Editing a nanobody against a bacterial deaminase-reductase domain

The target is a bacterial bifunctional deaminase-reductase C-terminal domain-containing protein from Candidatus Roizmanbacteria.

Target sequence: MKKILYMAQSANGYIALPDDETPWTDSEWAEYEKKVQEVGNIIIGRRTYDRLTPEGFISIGSPDVVVVTTKDLTPKFPKTHAAHSIEDACAHLSSKGYNECFIGGGSQLNKSALEADLIDEIFLDIEPKIFGKGLPLFAESDINLDLELITIRQTGQNTMQLHWRVLHK

Starting nanobody, numbered sequentially along the chain: EVQLLESGGGLVQPGGSLRLSCAASGRRFSSLDMAWFRQAPGKERELVSEIKKDGSTYYADSVKGRFTISRDNSKNTLYLQMNSLKPEDTAVYYCNAKTREIQISVHYWGQGTLVTVSS

Predicted complex (target, then binder):
């Protein structure tokens, strides 16, 4: 199963404002929704799951949702599964026969996936914004990895997508 | 968290006017995309008008030229001025706010205010 990290960021490397707001373009949102719908699943943290609304769940195609949490979870949407780690989340989706899984972020979940060597490809949408403060793509880690470029494409008037393969240790 | 409270609904004669208000609390109001929806009895909820945080607006064809959406960021309030009201405008009107967060859209709804256009 291919493990995909898909994130948007500001031109200067932040995935969100400090309060988790993402003022991304409509073209970025359309690209993201299309990718989740194609993959059919998403892995997210507990805080993201608690904030997800019914309209938001429908807008991404009502996917299989795996929530990474060590606490008990009362599902609020169909096809929700609680996993105790990113490793367990990936194992669950693999057992369901998925060819790809979608690592939905934020910074701490991305760090966990990076440290576990569980990222095969990265899609990074570059948004035409500069944030003075924000959340990083990865929470601070000692890991250094090399990437191989697969493609670059323009996704909107002022937006582009970078697509890398992660070179595993 | 965003909380929304609508007011200004009531009974009005055809051709009359009403002004709806929606008081918002919680997140920065200026960062929200705001909208009015309505639901008539036995019908699906429909978008009436939207005002984005950048000030751009949208109107459904059925209300263009009669309704005006506006916002006052200093008062954290969304407005809908409804003029030349028709019986088909009778519905519960809902305030909606949307924000986008990491990988999700978050929608907030008010409880609604009833508008009745009748003789």

All structures here are computed, and the effect of each edit is inferred from those predictions rather than measured.

The first step, S31H+K53R, is predicted to strengthen binding. In CDR1, histidine keeps the serine's hydrogen bond to target E21 and also rests against that residue. In CDR2, K53 has no lasting contact, whereas the longer arginine donates a hydrogen bond to the backbone of target W24. Either gain could matter, and both edits go into the incumbent, the best design so far.

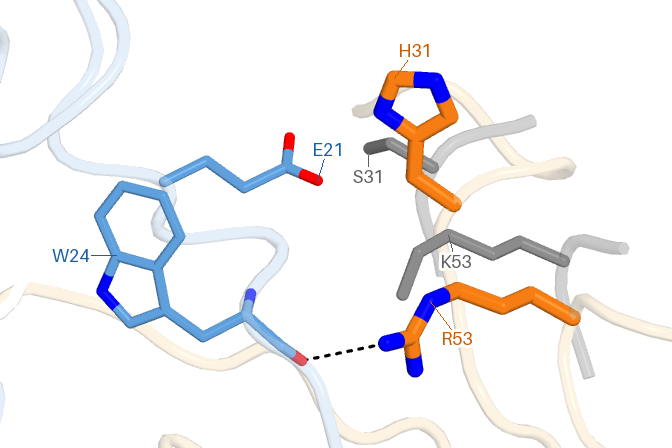
S31H+K53R near target E21 and W24, with old side chains gray, new ones orange and target residues blue. Throughout, dashed lines are the polar contacts of just the one model drawn; some don't hold up in repeat predictions, and the text doesn't count them.

R53Q+R100T+V106I+Y108R is predicted to weaken binding sharply. The edits remove the R53 bond and alter the CDR3 loop, where R100 pairs with target D26 and lies against W29, V106 touches target R51 and T53, and Y108 hydrogen-bonds to R51. The variant cannot be placed reliably, so its contacts are unknown and the incumbent stays.

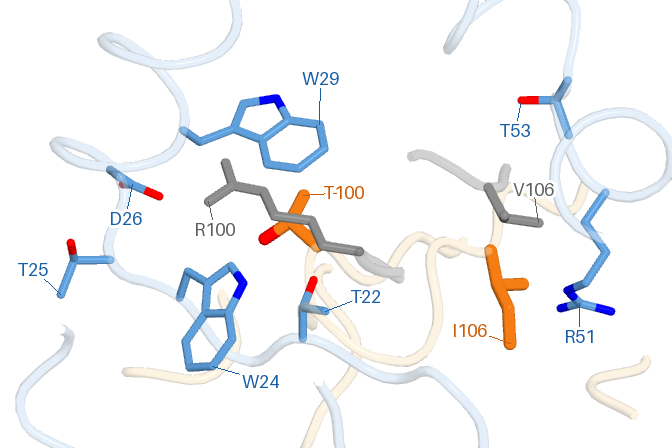
R100T and V106I, overlaid on the earlier pose, near target T22, D26, W29, R51 and T53.

With R27S+R28N+R100K+S105G, the nanobody is expected to bind far more weakly, again without a dependable pose. In the incumbent, CDR1 arginines R27 and R28 form salt bridges to target D19, R28 also reaches E21, and the S105 backbone bonds to target T53. Stripping positive charge from beside an acidic loop is a plausible cost, though the CDR3 edits may contribute.

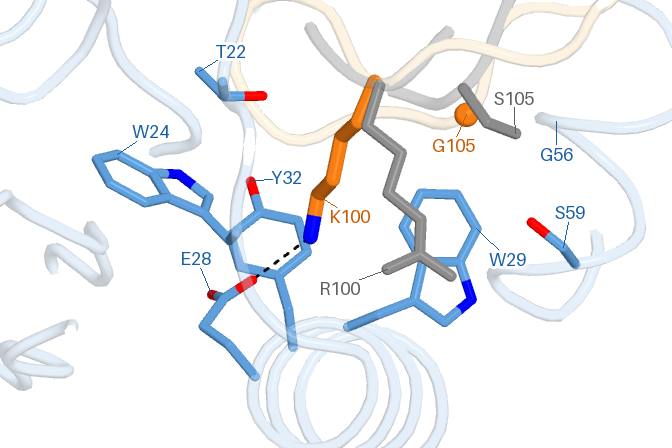
R100K and S105G near target T22, W24, E28 and W29.

K52S+E101W+I102G+V106A is expected to hurt a great deal. Binder position 52 loses its salt bridge to target D26. Tryptophan at 101 lies against target D20, E21 and R51 but gives up the glutamate's bridge to R51. Glycine at 102 keeps the backbone bond to target D20 while losing contact with A16 and G106, and alanine at 106 only grazes target R51 and T53. The smaller side chains probably leave too much surface unfilled.

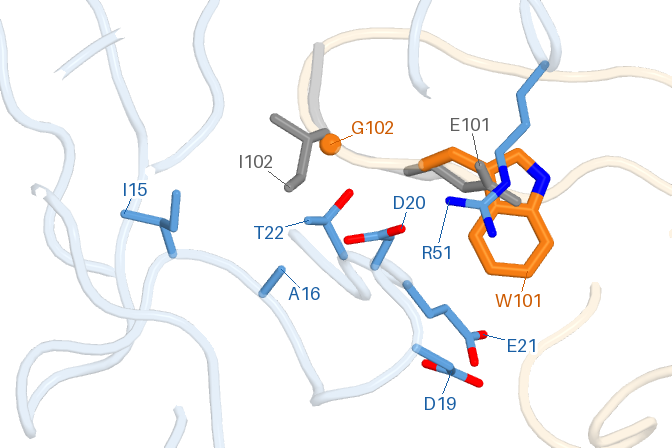
E101W and I102G near target A16, D20, E21, T22 and R51.

Next, E101L+I102V+Q103P+H107F is predicted to bind more tightly. Leucine at 101 covers target D20, E21 and R51, dropping the bridge to R51 but also the repulsion from D20. Valine at 102 nestles against target A16, D20 and T22. Proline at 103 trades the glutamine's hydrogen bonds for a seat against target Y32, T48 and G104, and may stiffen the loop. Phenylalanine at 107 extends the histidine's contact with target E55 to G56. No single edit can take the credit, and all four enter the incumbent.

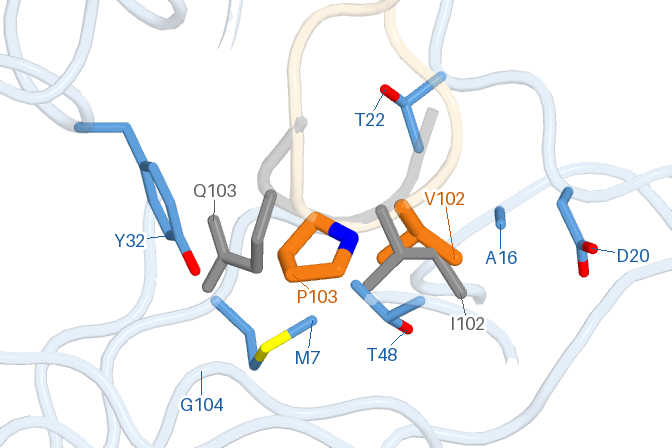
I102V and Q103P near target A16, D20, T22, Y32, T48 and G104.

R53G+K98N+R100P+S105N is predicted to weaken binding severely and yields no trustworthy pose. In the incumbent, binder R53, K98 and R100 all lie against target W29, while R100 and S105 engage target E33. The edits remove long, positive side chains from an aromatic and acidic patch. Proline also lacks the amide hydrogen that position 100 may need to pair with the backbone of target T22.

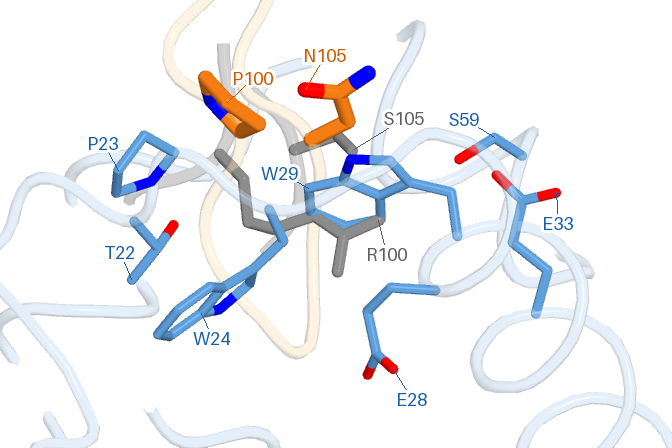
R100P and S105N near target T22, W29 and E33.

H31S+V102G+P103G+S105A is expected to hurt. Serine at 31 still bonds to target E21 but lets go of P23. The glycines make backbone bonds to target D20 and T22, yet give up the side-chain contacts of V102 and P103, and alanine at 105 swaps a hydrogen bond to target E33 for contact with W29. A looser, less filled loop is a likely explanation.

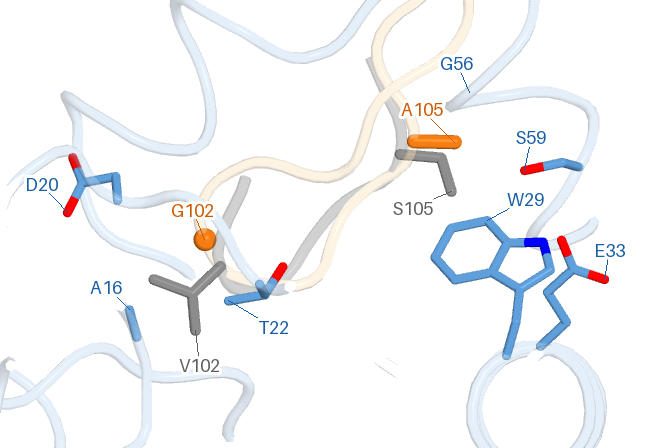
V102G and S105A near target A16, D20, T22, W29 and E33.

For S105E+V106Y, the prediction is much weaker binding. Tyrosine at 106 lies against target R51 and L52, making more contact than the valine does. Glutamate at 105 touches target W29 but puts a negative charge beside E33, where serine offers a hydrogen bond. That repulsion is the clearest suspect, although the tyrosine's bulk cannot be cleared.

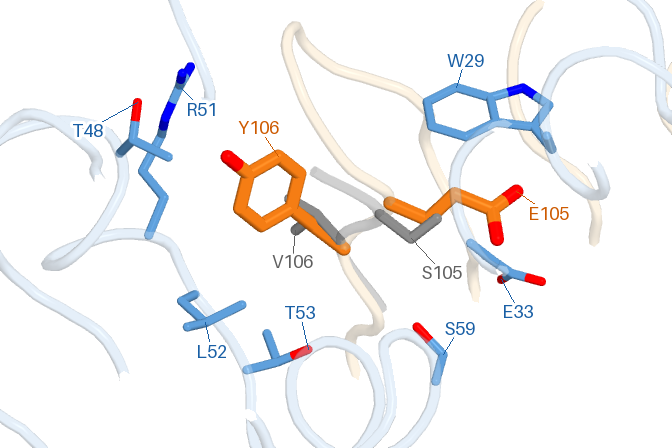
S105E and V106Y near target W29, E33, R51 and L52.

K98P+P103R is predicted to weaken binding. Arginine at 103 reaches target Y6, M7 and A8 and forms a salt bridge with E28, while giving up the proline's contacts with T48 and G104. Proline at 98 abandons target W29. The new contacts apparently do not repay these losses, or the cost of tucking a charge into the pocket.

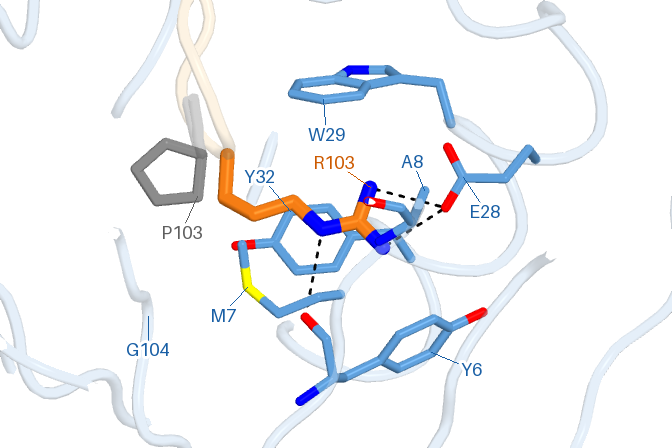
P103R near target Y6, M7, A8, E28 and Y32.

T99A+R100Y is predicted to leave binding about the same, so the incumbent stays. Binder T99 only brushes target W29, and alanine has little to lose there. Tyrosine at 100 gives up the salt bridge to target E33 but keeps the backbone bonds to T22 and the contact with W29. This suggests that covering the tryptophan matters more here than carrying a charge.

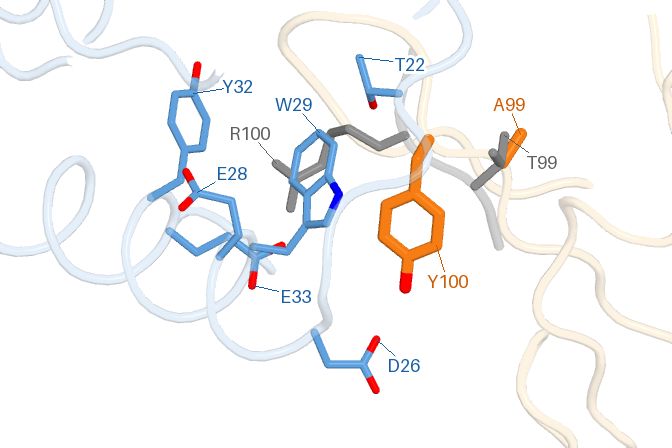
T99A+R100Y near target T22, W29 and E33.

L101I+P103A+I104W+S105M is expected to bind more weakly. Isoleucine at 101 keeps the leucine's partners, while alanine at 103 loses target T48 and G104. Tryptophan at 104 shifts from target T48 and R51 toward Y32, I42, F57 and I60, keeping L52. Methionine at 105 touches target W29 in place of bonding to E33. The tryptophan's broad contact does not make this a better design, and the contacts leave the reason open.

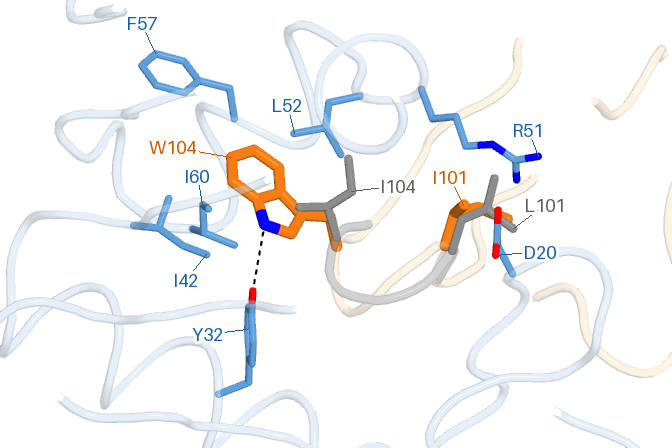
L101I and I104W near target D20, Y32, I42, R51, L52, F57 and I60.

H31L+R53G+L101D+S105N is predicted to weaken binding greatly, leaving the pose unresolved. Leucine cannot make the H31 hydrogen bond to target E21, and glycine cannot replace R53 at target W24 and W29. Aspartate at 101 would bring negative charge close to target D20 and E21. Any of these could contribute, as could changing the serine that bonds to target E33.

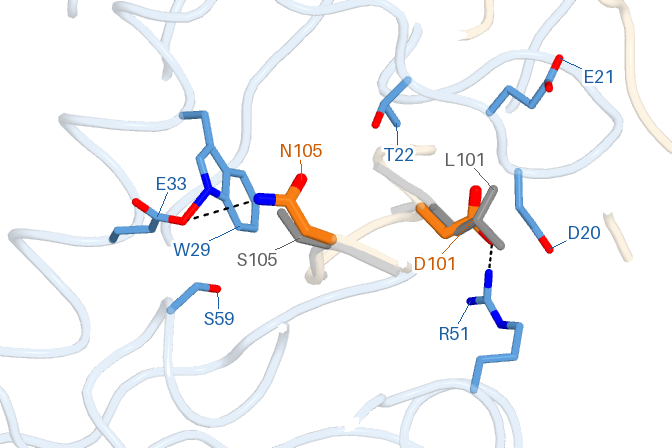
L101D and S105N near target D20, E21, E33 and R51.

R53Y+T99R is expected to hurt badly. Tyrosine at 53 touches target P23 but loses the arginine's hold on W24 and W29. Arginine at 99 gains a salt bridge to target E21, while binder R27 loses its own bridge to E21 and its bond to D19. The added charge thus seems to take over an existing interaction.

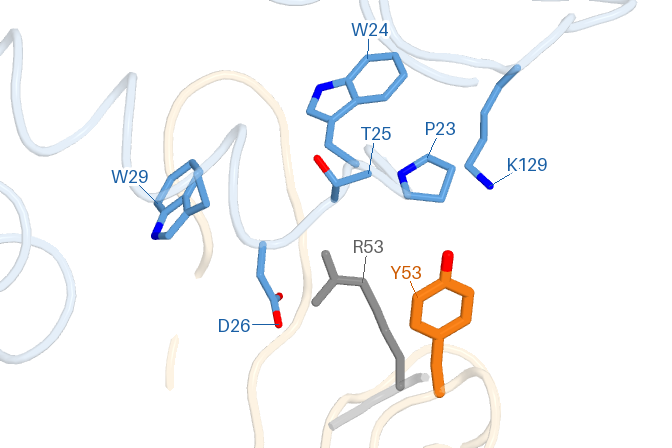
R53Y near target P23, W24, D26 and W29.

D54S+K98R is predicted to strengthen binding. In CDR2, an aspartate with no stable contact becomes a serine that hydrogen-bonds to target D26. Arginine at 98 keeps the lysine's contact with target W29 and adds a salt bridge to E33, though binder K52 loses its bridge to D26. Both edits make the nanobody more positive opposite an acidic helix, which plausibly helps, and both join the incumbent.

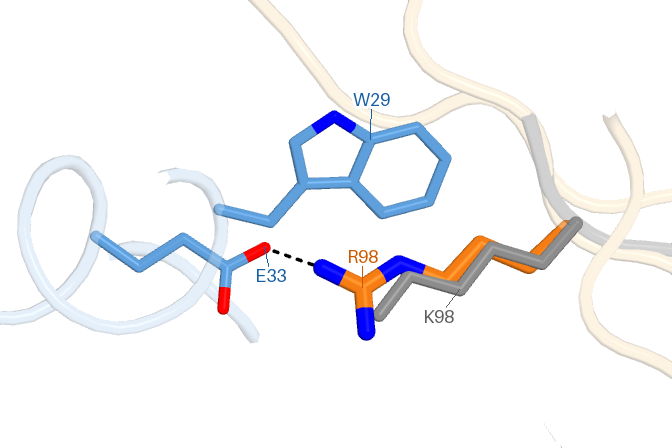
K98R near target W29 and E33.

With T57I+R100Y, predicted binding is essentially unchanged, and the incumbent is kept. Binder position 57 makes no persistent contact with either side chain. Tyrosine at 100 again keeps target T22 and W29 while dropping the bridge to E33, supporting the idea that this bridge is dispensable.

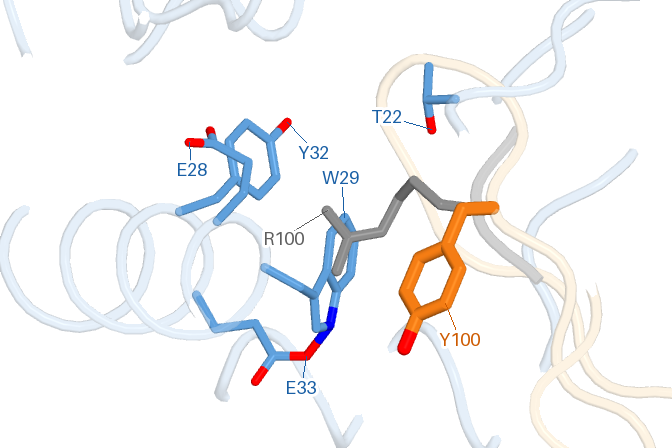
R100Y near target T22, W29 and E33.

R53K+L101I+P103L+S105G is predicted to bind far more weakly. In the incumbent, R53 bonds to the backbone of target W24 and T25, pairs with D26 and lies against W29. Lysine keeps only the W24 bond and touches P23, suggesting that charge alone cannot replace arginine's broad head group. Isoleucine at 101 loses target E21, leucine at 103 moves from target T48 and G104 toward Y6 and M7, and position 105 makes only glancing contact before and after.

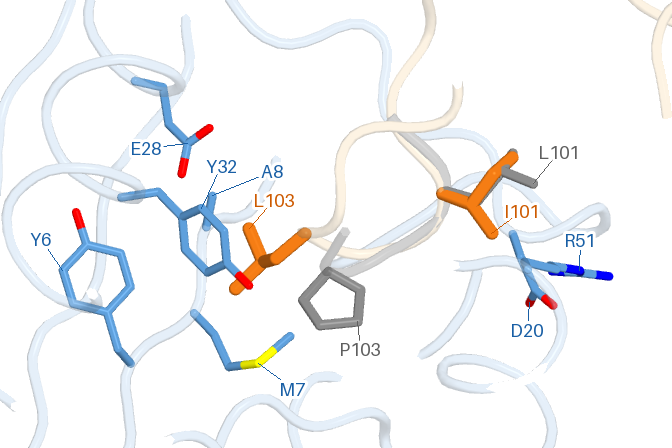
L101I and P103L near target Y6, M7, D20, Y32 and R51.

L101E+V102P is expected to hurt considerably. Glutamate restores the salt bridge to target R51 but loses the leucine's close contacts. Proline at 102 shifts toward target W24, W29 and Y32 and, lacking an amide hydrogen, no longer pairs with the backbone of D20. That bond survives even with glycine at this position, so its loss may unseat the loop.

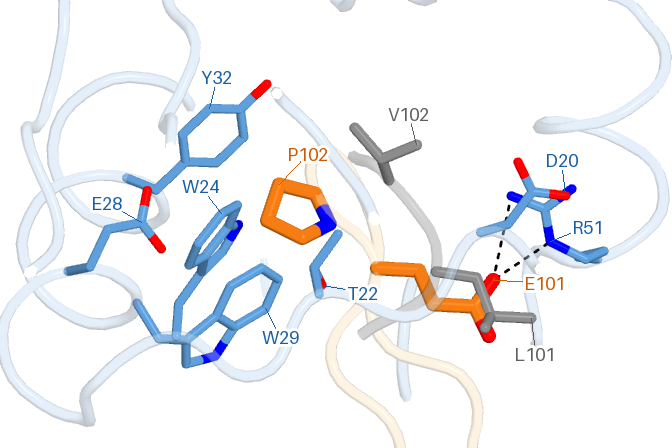
L101E+V102P near target D20, T22, W29, Y32 and R51.

The best design overall carries S31H+K53R+D54S+K98R+E101L+I102V+Q103P+H107F. It has a confidently modelled interface and is predicted to bind far more tightly than the start.

Final sequence: EVQLLESGGGLVQPGGSLRLSCAASGRRFSHLDMAWFRQAPGKERELVSEIKRSGSTYYADSVKGRFTISRDNSKNTLYLQMNSLKPEDTAVYYCNARTRLVPISVFYWGQGTLVTVSS

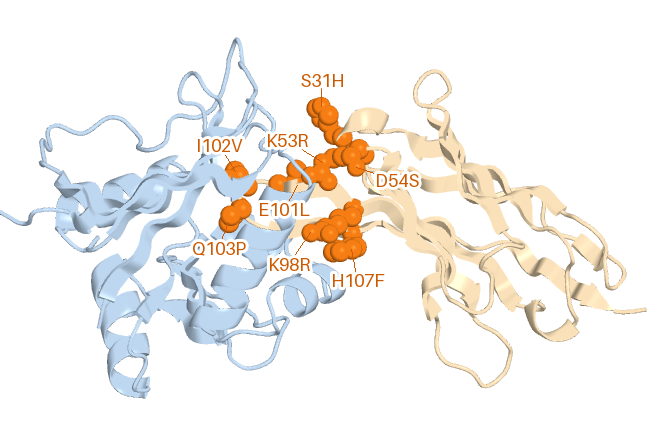
The final complex, with the target pale blue, the nanobody pale orange and side chains that differ from the start as orange spheres.

Against this target, the predictions favor a CDR3 that pairs its backbone with target T22 and D20 through positions 100 and 102, followed around by modest nonpolar side chains. Binder L101 covers target D20, E21 and R51, V102 meets A16, P103 sits against Y32, T48 and G104, and I104 against T48, R51 and L52. Binder F107 and framework W109 add aromatic contact at target E55.

Around that core, they favor positive charges and hydrogen-bond donors facing the acidic surface: binder R27 and H31 at target E21, R53 and S54 at D26, and R98 at E33. Target W29 suits long or flat neighbors, with arginine at binder 53 and 98 and either arginine or tyrosine at 100.

The predictions disfavor designs that replace binder R53 or S105, put glycine or proline at 102, put proline at 100, change P103, or place acids at 101 or 105. These edits come in groups, so each warning is an inference, and extra bulk or an extra salt bridge is no guarantee of tighter predicted binding.